# Side-chain changes in a minibinder against elongation factor P hydroxylase

The surface covered by the binder ran across several helices and a long loop of elongation factor P hydroxylase from Gammaproteobacteria. The helices offered small nonpolar side chains bordered by arginines, while the loop presented acidic groups, aromatic rings and exposed backbone. All structures and binding outcomes described here came from computation, not measurement.

Target sequence: MLTDVGDTSRHDCRDLIQLFDQTFSESHATRLCGGAEEPLYAPGPPHRIWFTRNYYASALHEVAHWCVAGPQRRQQEDYGYWYAPDGRTEAQQVAFERVEVRPQALEWLFSRAAGWRFRPSADNLAAGLGPSESFKRAIHQQVHCFCREGVSRRVHAFLAALVAFYGTAESVESLLVETRFAWEDVA

Starting binder sequence: RVFGYRFSPFNETALEKVLGGAEPLEAYFARVQALPPAERRRQMDGLIERLADQLIKEQEENQ

Computed backbone of the complex, before any changes:
Amino acid sequence: MLTDVGDTSRHDCRDLIQLFDQTFSESHATRLCGGAEEPLYAPGPPHRIWFTRNYYASALHEVAHWCVAGPQRRQQEDYGYWYAPDGRTEAQQVAFERVEVRPQALEWLFSRAAGWRFRPSADNLAAGLGPSESFKRAIHQQVHCFCREGVSRRVHAFLAALVAFYGTAESVESLLVETRFAWEDVA
Amino acid sequence: RVFGYRFSPFNETALEKVLGGAEPLEAYFARVQALPPAERRRQMDGLIERLADQLIKEQEENQ
Repeated sequence: MLTDVGDTSRHDCRDLIQLFDQTFSESHATRLCGGAEEPLYAPGPPHRIWFTRNYYASALHEVAHWCVAGPQRRQQEDYGYWYAPDGRTEAQQVAFERVEVRPQALEWLFSRAAGWRFRPSADNLAAGLGPSESFKRAIHQQVHCFCREGVSRRVHAFLAALVAFYGTAESVESLLVETRFAWEDVA
Repeated sequence: RVFGYRFSPFNETALEKVLGGAEPLEAYFARVQALPPAERRRQMDGLIERLADQLIKEQEENQ
């Protein structure tokens, strides 16, 4: 059984920082940083991805978002907040979930590469809404698309660092197999 | 007052693109803040849908 969320006995976010920085500090002038109260992307150089406190899952989550961000977006500061003076409506929550499908599918790939348990998140606990079934189904479909069609160079590079460090697969290619990502893992 | 990081394309450019660039973002949100709550919610629902569509398109293009 993989360790629980927040357990650092095997999964220490400092290892993620080291792996990320070794992979991207030269090629992308970007570093991963823990200890923040809230997530923040701060352009540099070096650019900095700040994840919440020492949370292992938060580090993977923010790296996944960074991996889907194009060159122009990586030149802008981002606080990760939404203007919602009346709270988030159900329709707005569905839209937020749609935007999260690709990043959370990547987070699932990274989690599997690290031997970490992936849990879909809706990022709206104030409304009491957990992830919808349609959201989880979409994430599952998307991770299978990544297995069949491949991933970007940045995603591939970080997967390679993770599988080598944790010993979870012989190669990125052997990790990217649909049977490694079962519906029951996110249901 | 802050935008959700995960629902913004990390910058003002995509919001301006979705809104057509007719006014500065601060002016737009000040005007929306002044609307009655039901109309404000409709405006925000519409903006979020369009922004989500734009952000998803950009994610696909940068894969």

The 63-residue starting design laid its third helix along target residues W82, Q92, A95, R98, V99 and R102. Its N-terminal loop and the beginning of its first helix met the target loop around D78 and Y81. Each trial applied one or two changes to the best design so far and was judged against that design.

## Trial 1: E49V

With E49V, in the binder's third helix, the modelled interface improved. Both glutamate and valine only grazed target A91, A95 and R98, so direct contacts did not explain the gain. The binder shifted, however, bringing its R6, S8 and D45 against target Y83, Y79 and A91, respectively, and giving up a salt bridge between its R40 and target D86. Removing the acid may have allowed a better overall fit. The change was carried forward.

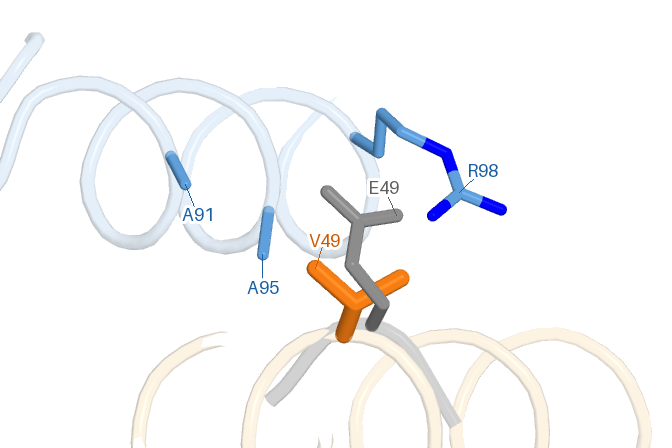
E49V is shown with the old side chain in gray, the new one in orange, and target A91, A95 and R98 in blue. Only one of the repeated predictions is pictured each time, with dashes for its possible hydrogen bonds; the text counts only contacts that most of the models share.

## Trial 2: I56D

I56D, farther along the third helix, was predicted to weaken binding greatly. Isoleucine had rested against target R98 and V99. Aspartate formed a salt bridge with that arginine but lost the valine, and the binder moved, rearranging the contacts of its N-terminal loop. A charge pair near solvent was probably a poor substitute for covering a nonpolar patch. Isoleucine was retained.

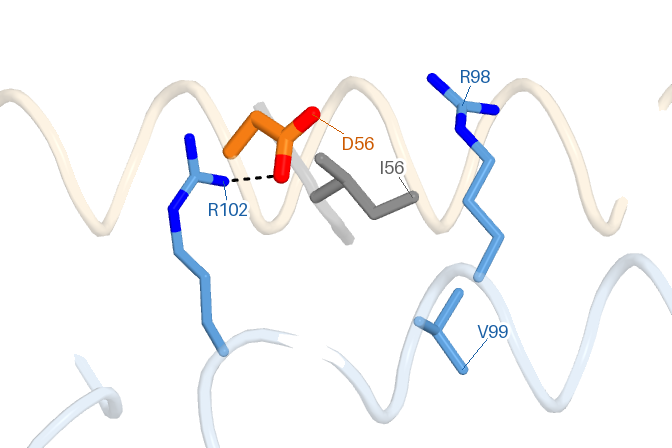
I56D is shown beside target R98, V99 and R102.

## Trial 3: P9H and A52M

A variant combining P9H in the first helix with A52M in the third came out far behind in the prediction. Proline had contacted target E77 and Y79, of which histidine kept only Y79. Alanine had sat against target A95, and methionine reached beyond it to W82 and V99. Elsewhere, binder E58 gained a salt bridge with target R73, while binder S8, D45 and N62 each lost an interaction. Either the loss of proline's rigidity or crowding by methionine could have been responsible, and neither change was kept.

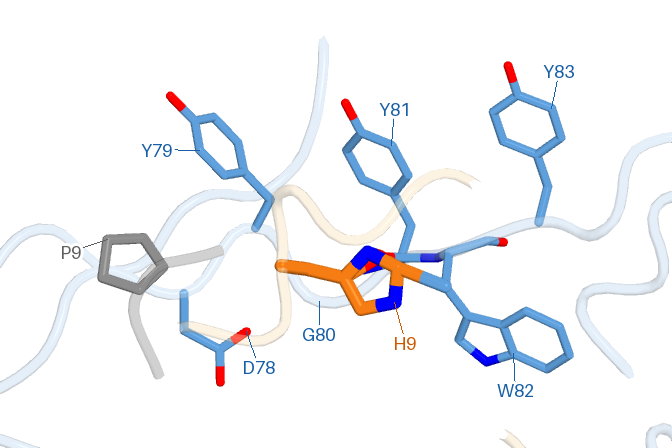
P9H is shown with target residues D78 through Y83, the old binder laid onto the new pose.

## Trial 4: F3E

The design carrying F3E, in the N-terminal loop, was expected to be a stronger binder. Phenylalanine had made no consistent contact with the target, and glutamate merely brushed target P85. The contacts therefore offered little explanation, although a charged group generally suits an exposed loop better than an unburied aromatic ring. F3E joined E49V in the best design so far.

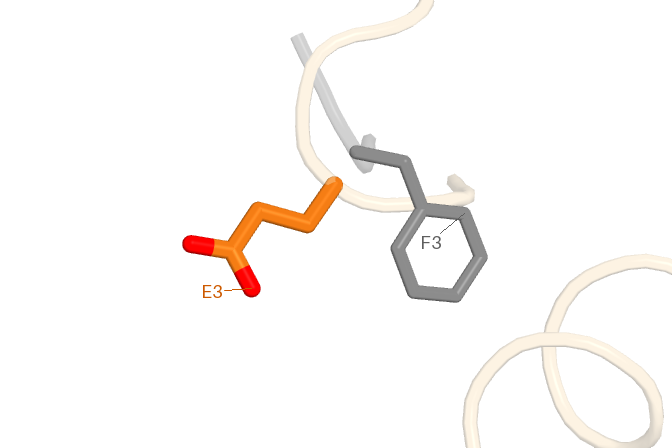
F3E is shown with no target residue near enough to be drawn.

## Trial 5: V49K

Placing lysine in the third helix through V49K left predicted binding essentially unchanged. Like valine, lysine made only glancing contact with target A95 and R98. That such different side chains performed alike suggested that the earlier gain came from removing glutamate more than from adding a nonpolar group. Valine stayed.

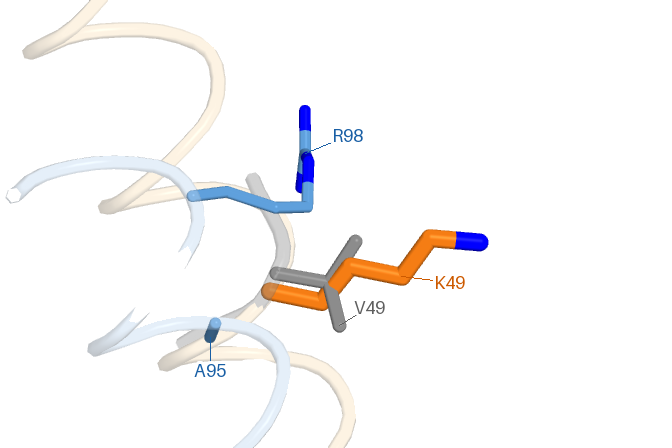
V49K is shown near target A95 and R98.

## Trial 6: G4Y

The modelled interface deteriorated sharply with G4Y, in the N-terminal loop. Glycine had lain at the fringe of target Y83, A84 and P85, and tyrosine remained just as loosely associated with Y83 and P85. So small a difference in contacts did not account for the result. Glycine can adopt backbone angles that are costly for other residues, and the loop may have depended on that freedom. The change was set aside.

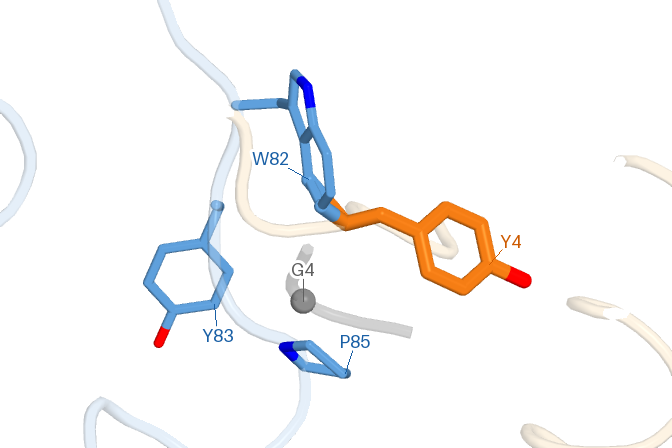
G4Y is shown with target W82, Y83 and P85, the old binder superimposed on the new pose.

## Trial 7: A52G

A52G, in the third helix, made the design far less likely to bind, by the model. The alanine methyl group had fitted against target A95, whereas glycine was left with marginal contact to target V99. The binder shifted, and its distant S8 and F10 lost their hold on target D78. The methyl group probably helped to seat the helix, and glycine's low helix propensity may have added to the cost. Alanine was retained.

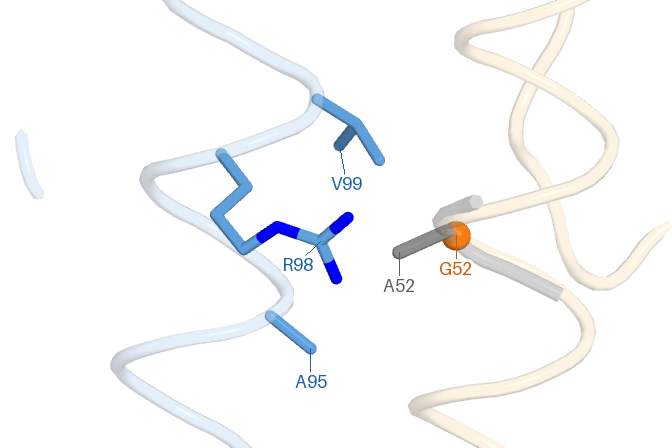
A52G is shown opposite target A95, R98 and V99.

## Trial 8: A52M and D53T

Together, the adjacent third-helix changes A52M and D53T were predicted to weaken binding severely. Where alanine had met only target A95, methionine also reached Y81, W82 and V99. Threonine could not preserve the aspartate's salt bridge with target R98, and binder D45 parted from target A91.

Both variants containing M52 had thus fared badly despite its wider contacts, which suggested limited room between the helices. Methionine was never tested alone, however, and the lost salt bridge could also have explained this result. Neither change was adopted.

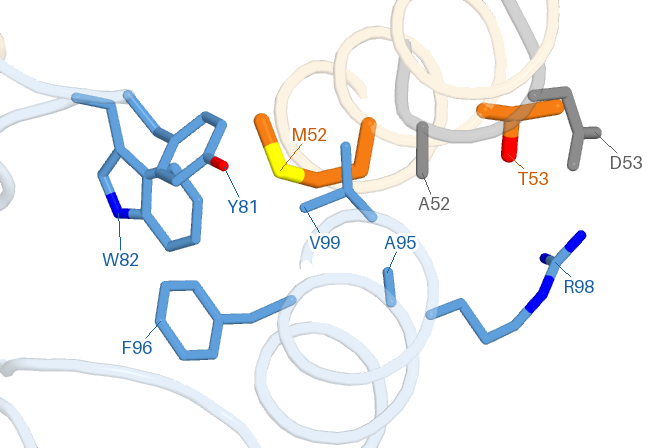
A52M and D53T are shown with target Y81, W82, A95, F96, R98 and V99.

## Trial 9: S8R

S8R, in the loop just before the first helix, came out far behind in the prediction. Serine had formed a hydrogen bond with target D78 while nestling against D78 and Y79. Arginine extended to a different site, making a hydrogen bond with target H61, a salt bridge with E62, and contacts with H65, G80 and Y81. Meanwhile binder Y5 lost its hydrogen bond to target Q92, and binder F10 separated from target D78. The new interactions apparently could not repay the disruption of the close fit around serine, which was kept.

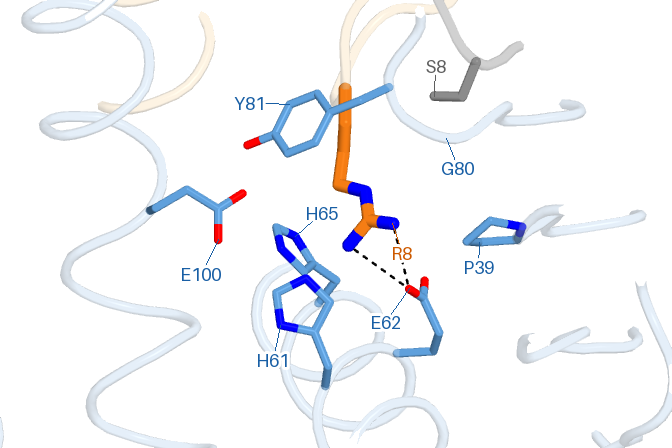
S8R is shown among target H61, E62, H65, G80 and Y81, the old binder laid onto the new pose.

## Trial 10: Y5Q

With Y5Q in its N-terminal loop, the design was expected to be a much weaker binder. Tyrosine had formed a hydrogen bond with target Q92, but glutamine only skimmed target Y83. Although glutamine can also form hydrogen bonds, it is shorter and more flexible, and probably could not hold a polar group where the ring had placed one. Tyrosine remained.

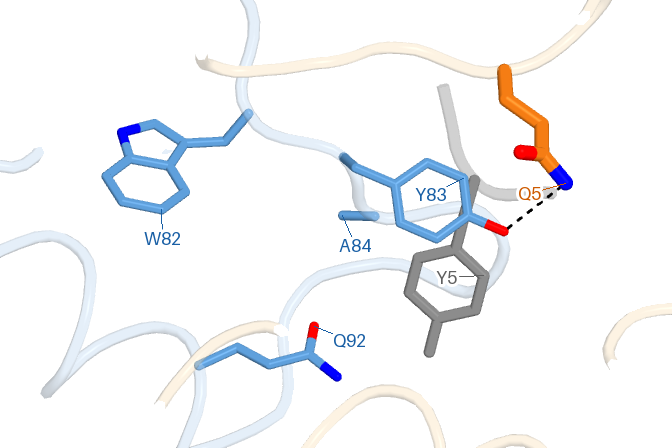
Y5Q is shown with target W82, Y83, A84 and Q92.

## Trial 11: G4M and S8F

When the loop changes G4M and S8F were combined, the modelled interface deteriorated. Methionine lacked even glycine's faint contacts with target Y83, A84 and P85. Phenylalanine lay against target Y79 and G80 but had no hydroxyl to bond with D78. In the shifted pose, binder F10 made a backbone hydrogen bond to target D78 and binder R40 paired with target D86, while binder Y5 lost its bond to target Q92. The result agreed with the earlier losses at both positions, though it could not be divided between them. Both changes were dropped.

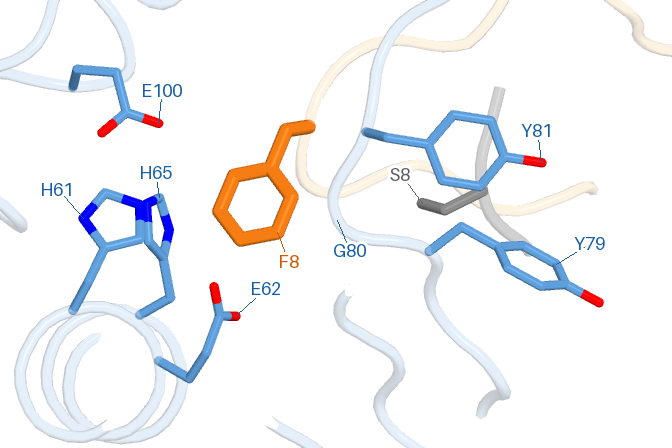
S8F is shown with target H61, E62, H65, Y79, G80 and Y81, the old binder overlaid on the new pose.

## Trial 12: F10W and N62Y

F10W in the first helix, paired with N62Y at the end of the third, finished about level with the best design so far in the prediction. Tryptophan preserved phenylalanine's contacts with target R73 and D78 and its backbone hydrogen bond with E77, and added Q72 and Q76. Tyrosine kept asparagine's contact with target G70, reached P71 and formed a hydrogen bond with R154. These additions may have been worth little, or the two changes may have offset each other. Neither was carried forward.

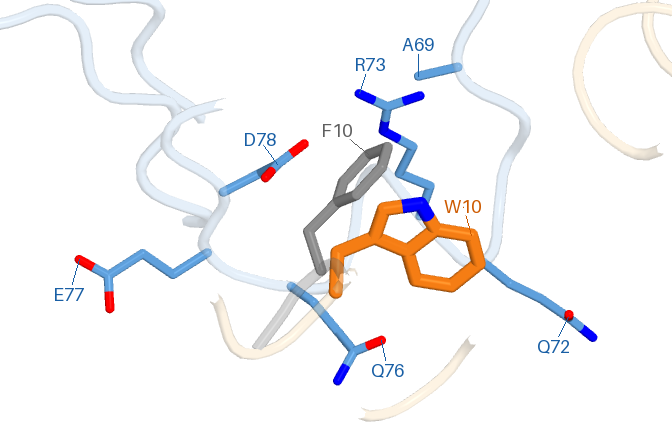
F10W is shown beside target A69, Q72, R73, Q76, E77 and D78.

## Trial 13: F10A and Q59M

The combination of F10A in the first helix and Q59M in the third was predicted to strengthen binding. Alanine maintained the contacts with target R73 and D78 and the backbone hydrogen bond with E77. Methionine gave up glutamine's hydrogen bond to the backbone of target V99, but stayed against V68 and R102 and added P103. Binder N11 gained hydrogen bonds to target R73 and the Y79 backbone, along with contact to Y81, while binder E60 lost touch with target R102.

Removing the ring may have let the neighboring asparagine settle in, and methionine plausibly suited its largely nonpolar surroundings. Neither change could be credited alone, and both entered the best design so far.

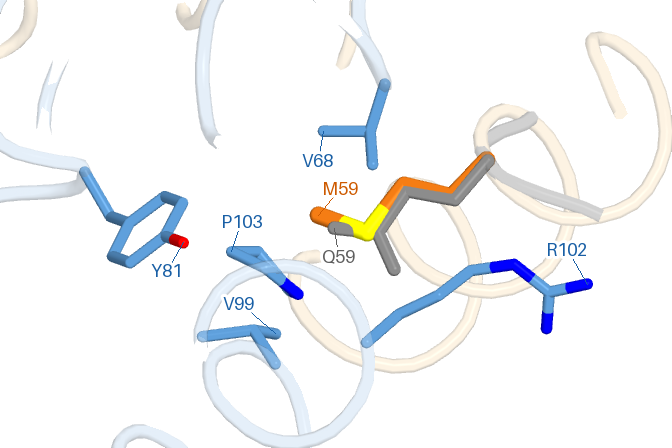
Q59M is shown with target V68, Y81, V99, R102 and P103.

## Trial 14: A10L

By the model, A10L in the first helix left the design much less likely to bind. Leucine still met target R73 and D78 and added Q76, but the backbone hydrogen bond with E77 disappeared. Despite some new contacts elsewhere, binder S8 also lost its bond to target D78, and binder P9 left target E77. Size alone was an unlikely cause, since phenylalanine and tryptophan had both preserved the backbone bond. Leucine's branched shape may instead have displaced this stretch of the binder. Alanine was retained.

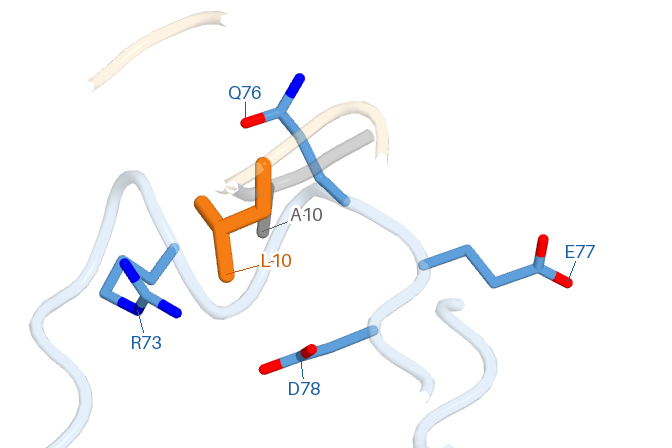
A10L is shown next to target R73, Q76, E77 and D78.

## Trial 15: S8V

The loop change S8V caused the modelled interface to deteriorate greatly. Valine leaned on target Y79 and G80 but could not reproduce serine's hydrogen bond with D78. Binder A10 and N11 also lost their bonds to the backbone of target E77 and Y79, respectively, and gains such as a bond from binder K17 to target Q72 did not compensate. Every replacement for serine had lost the bond to target D78, suggesting that its small hydroxyl side chain helped align the two chains. Serine stayed.

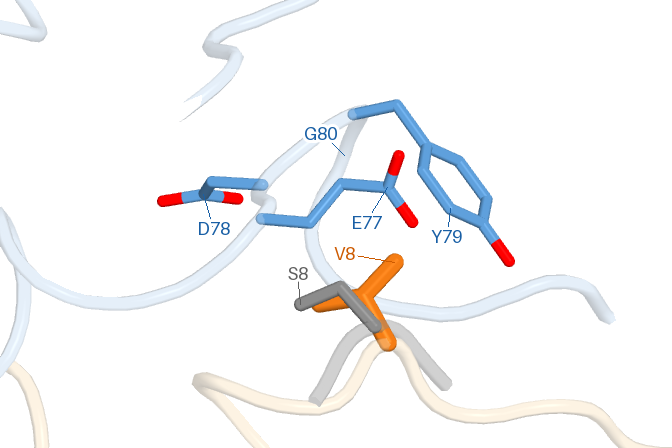
S8V is shown alongside target E77, D78, Y79 and G80.

## The design with F3E, F10A, E49V and Q59M

The best design overall was that of trial 13, which carried F3E, F10A, E49V and Q59M. It came out far ahead of the starting design in the prediction, and its interface was modelled with confidence.

Final binder sequence: RVEGYRFSPANETALEKVLGGAEPLEAYFARVQALPPAERRRQMDGLIVRLADQLIKEMEENQ

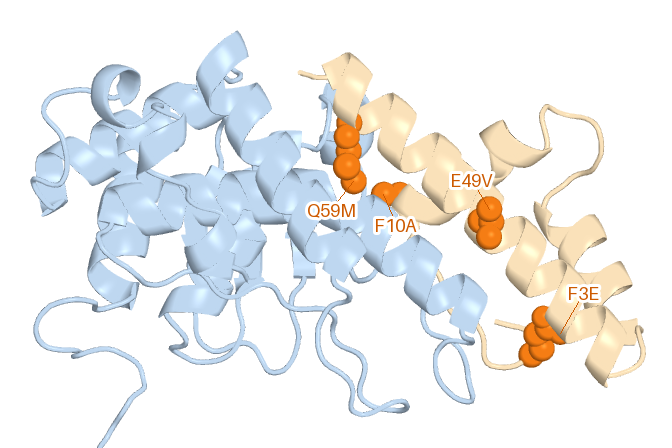
The whole final complex is shown with the target in pale blue, the binder in pale orange, and the side chains that differ from the start as orange spheres.

## What the predictions favored on this target

Along the target's helices, the predictions favored a closely fitted nonpolar face: a small alanine at binder position 52 against target A95, and isoleucine at 56 over target R98 and V99. Binder I48, L55 and M59 extended this face, bordered by polar links from binder D45 to target T89 and Q92 and from binder D53 to target R98, although none of these five was tested alone.

Along the target's loop, they favored well-placed hydrogen bonds: tyrosine at binder position 5 reaching across to target Q92, serine at 8 for target D78, and a residue at 10, such as alanine, that preserved the backbone bond with target E77. Binder N11 added a network of bonds to the same loop. Glycine was preferred at binder position 4. At the margins, glutamate was preferred to phenylalanine at 3, and valine or lysine suited 49.

The changes to avoid, by the model, were aspartate at binder position 56, glycine and possibly methionine at 52, leucine at 10, glutamine at 5, a bulky residue at 4, and any replacement at 8 that sacrificed the bond to target D78. Additional contacts repeatedly failed to improve predicted binding when they came at the expense of this close fit.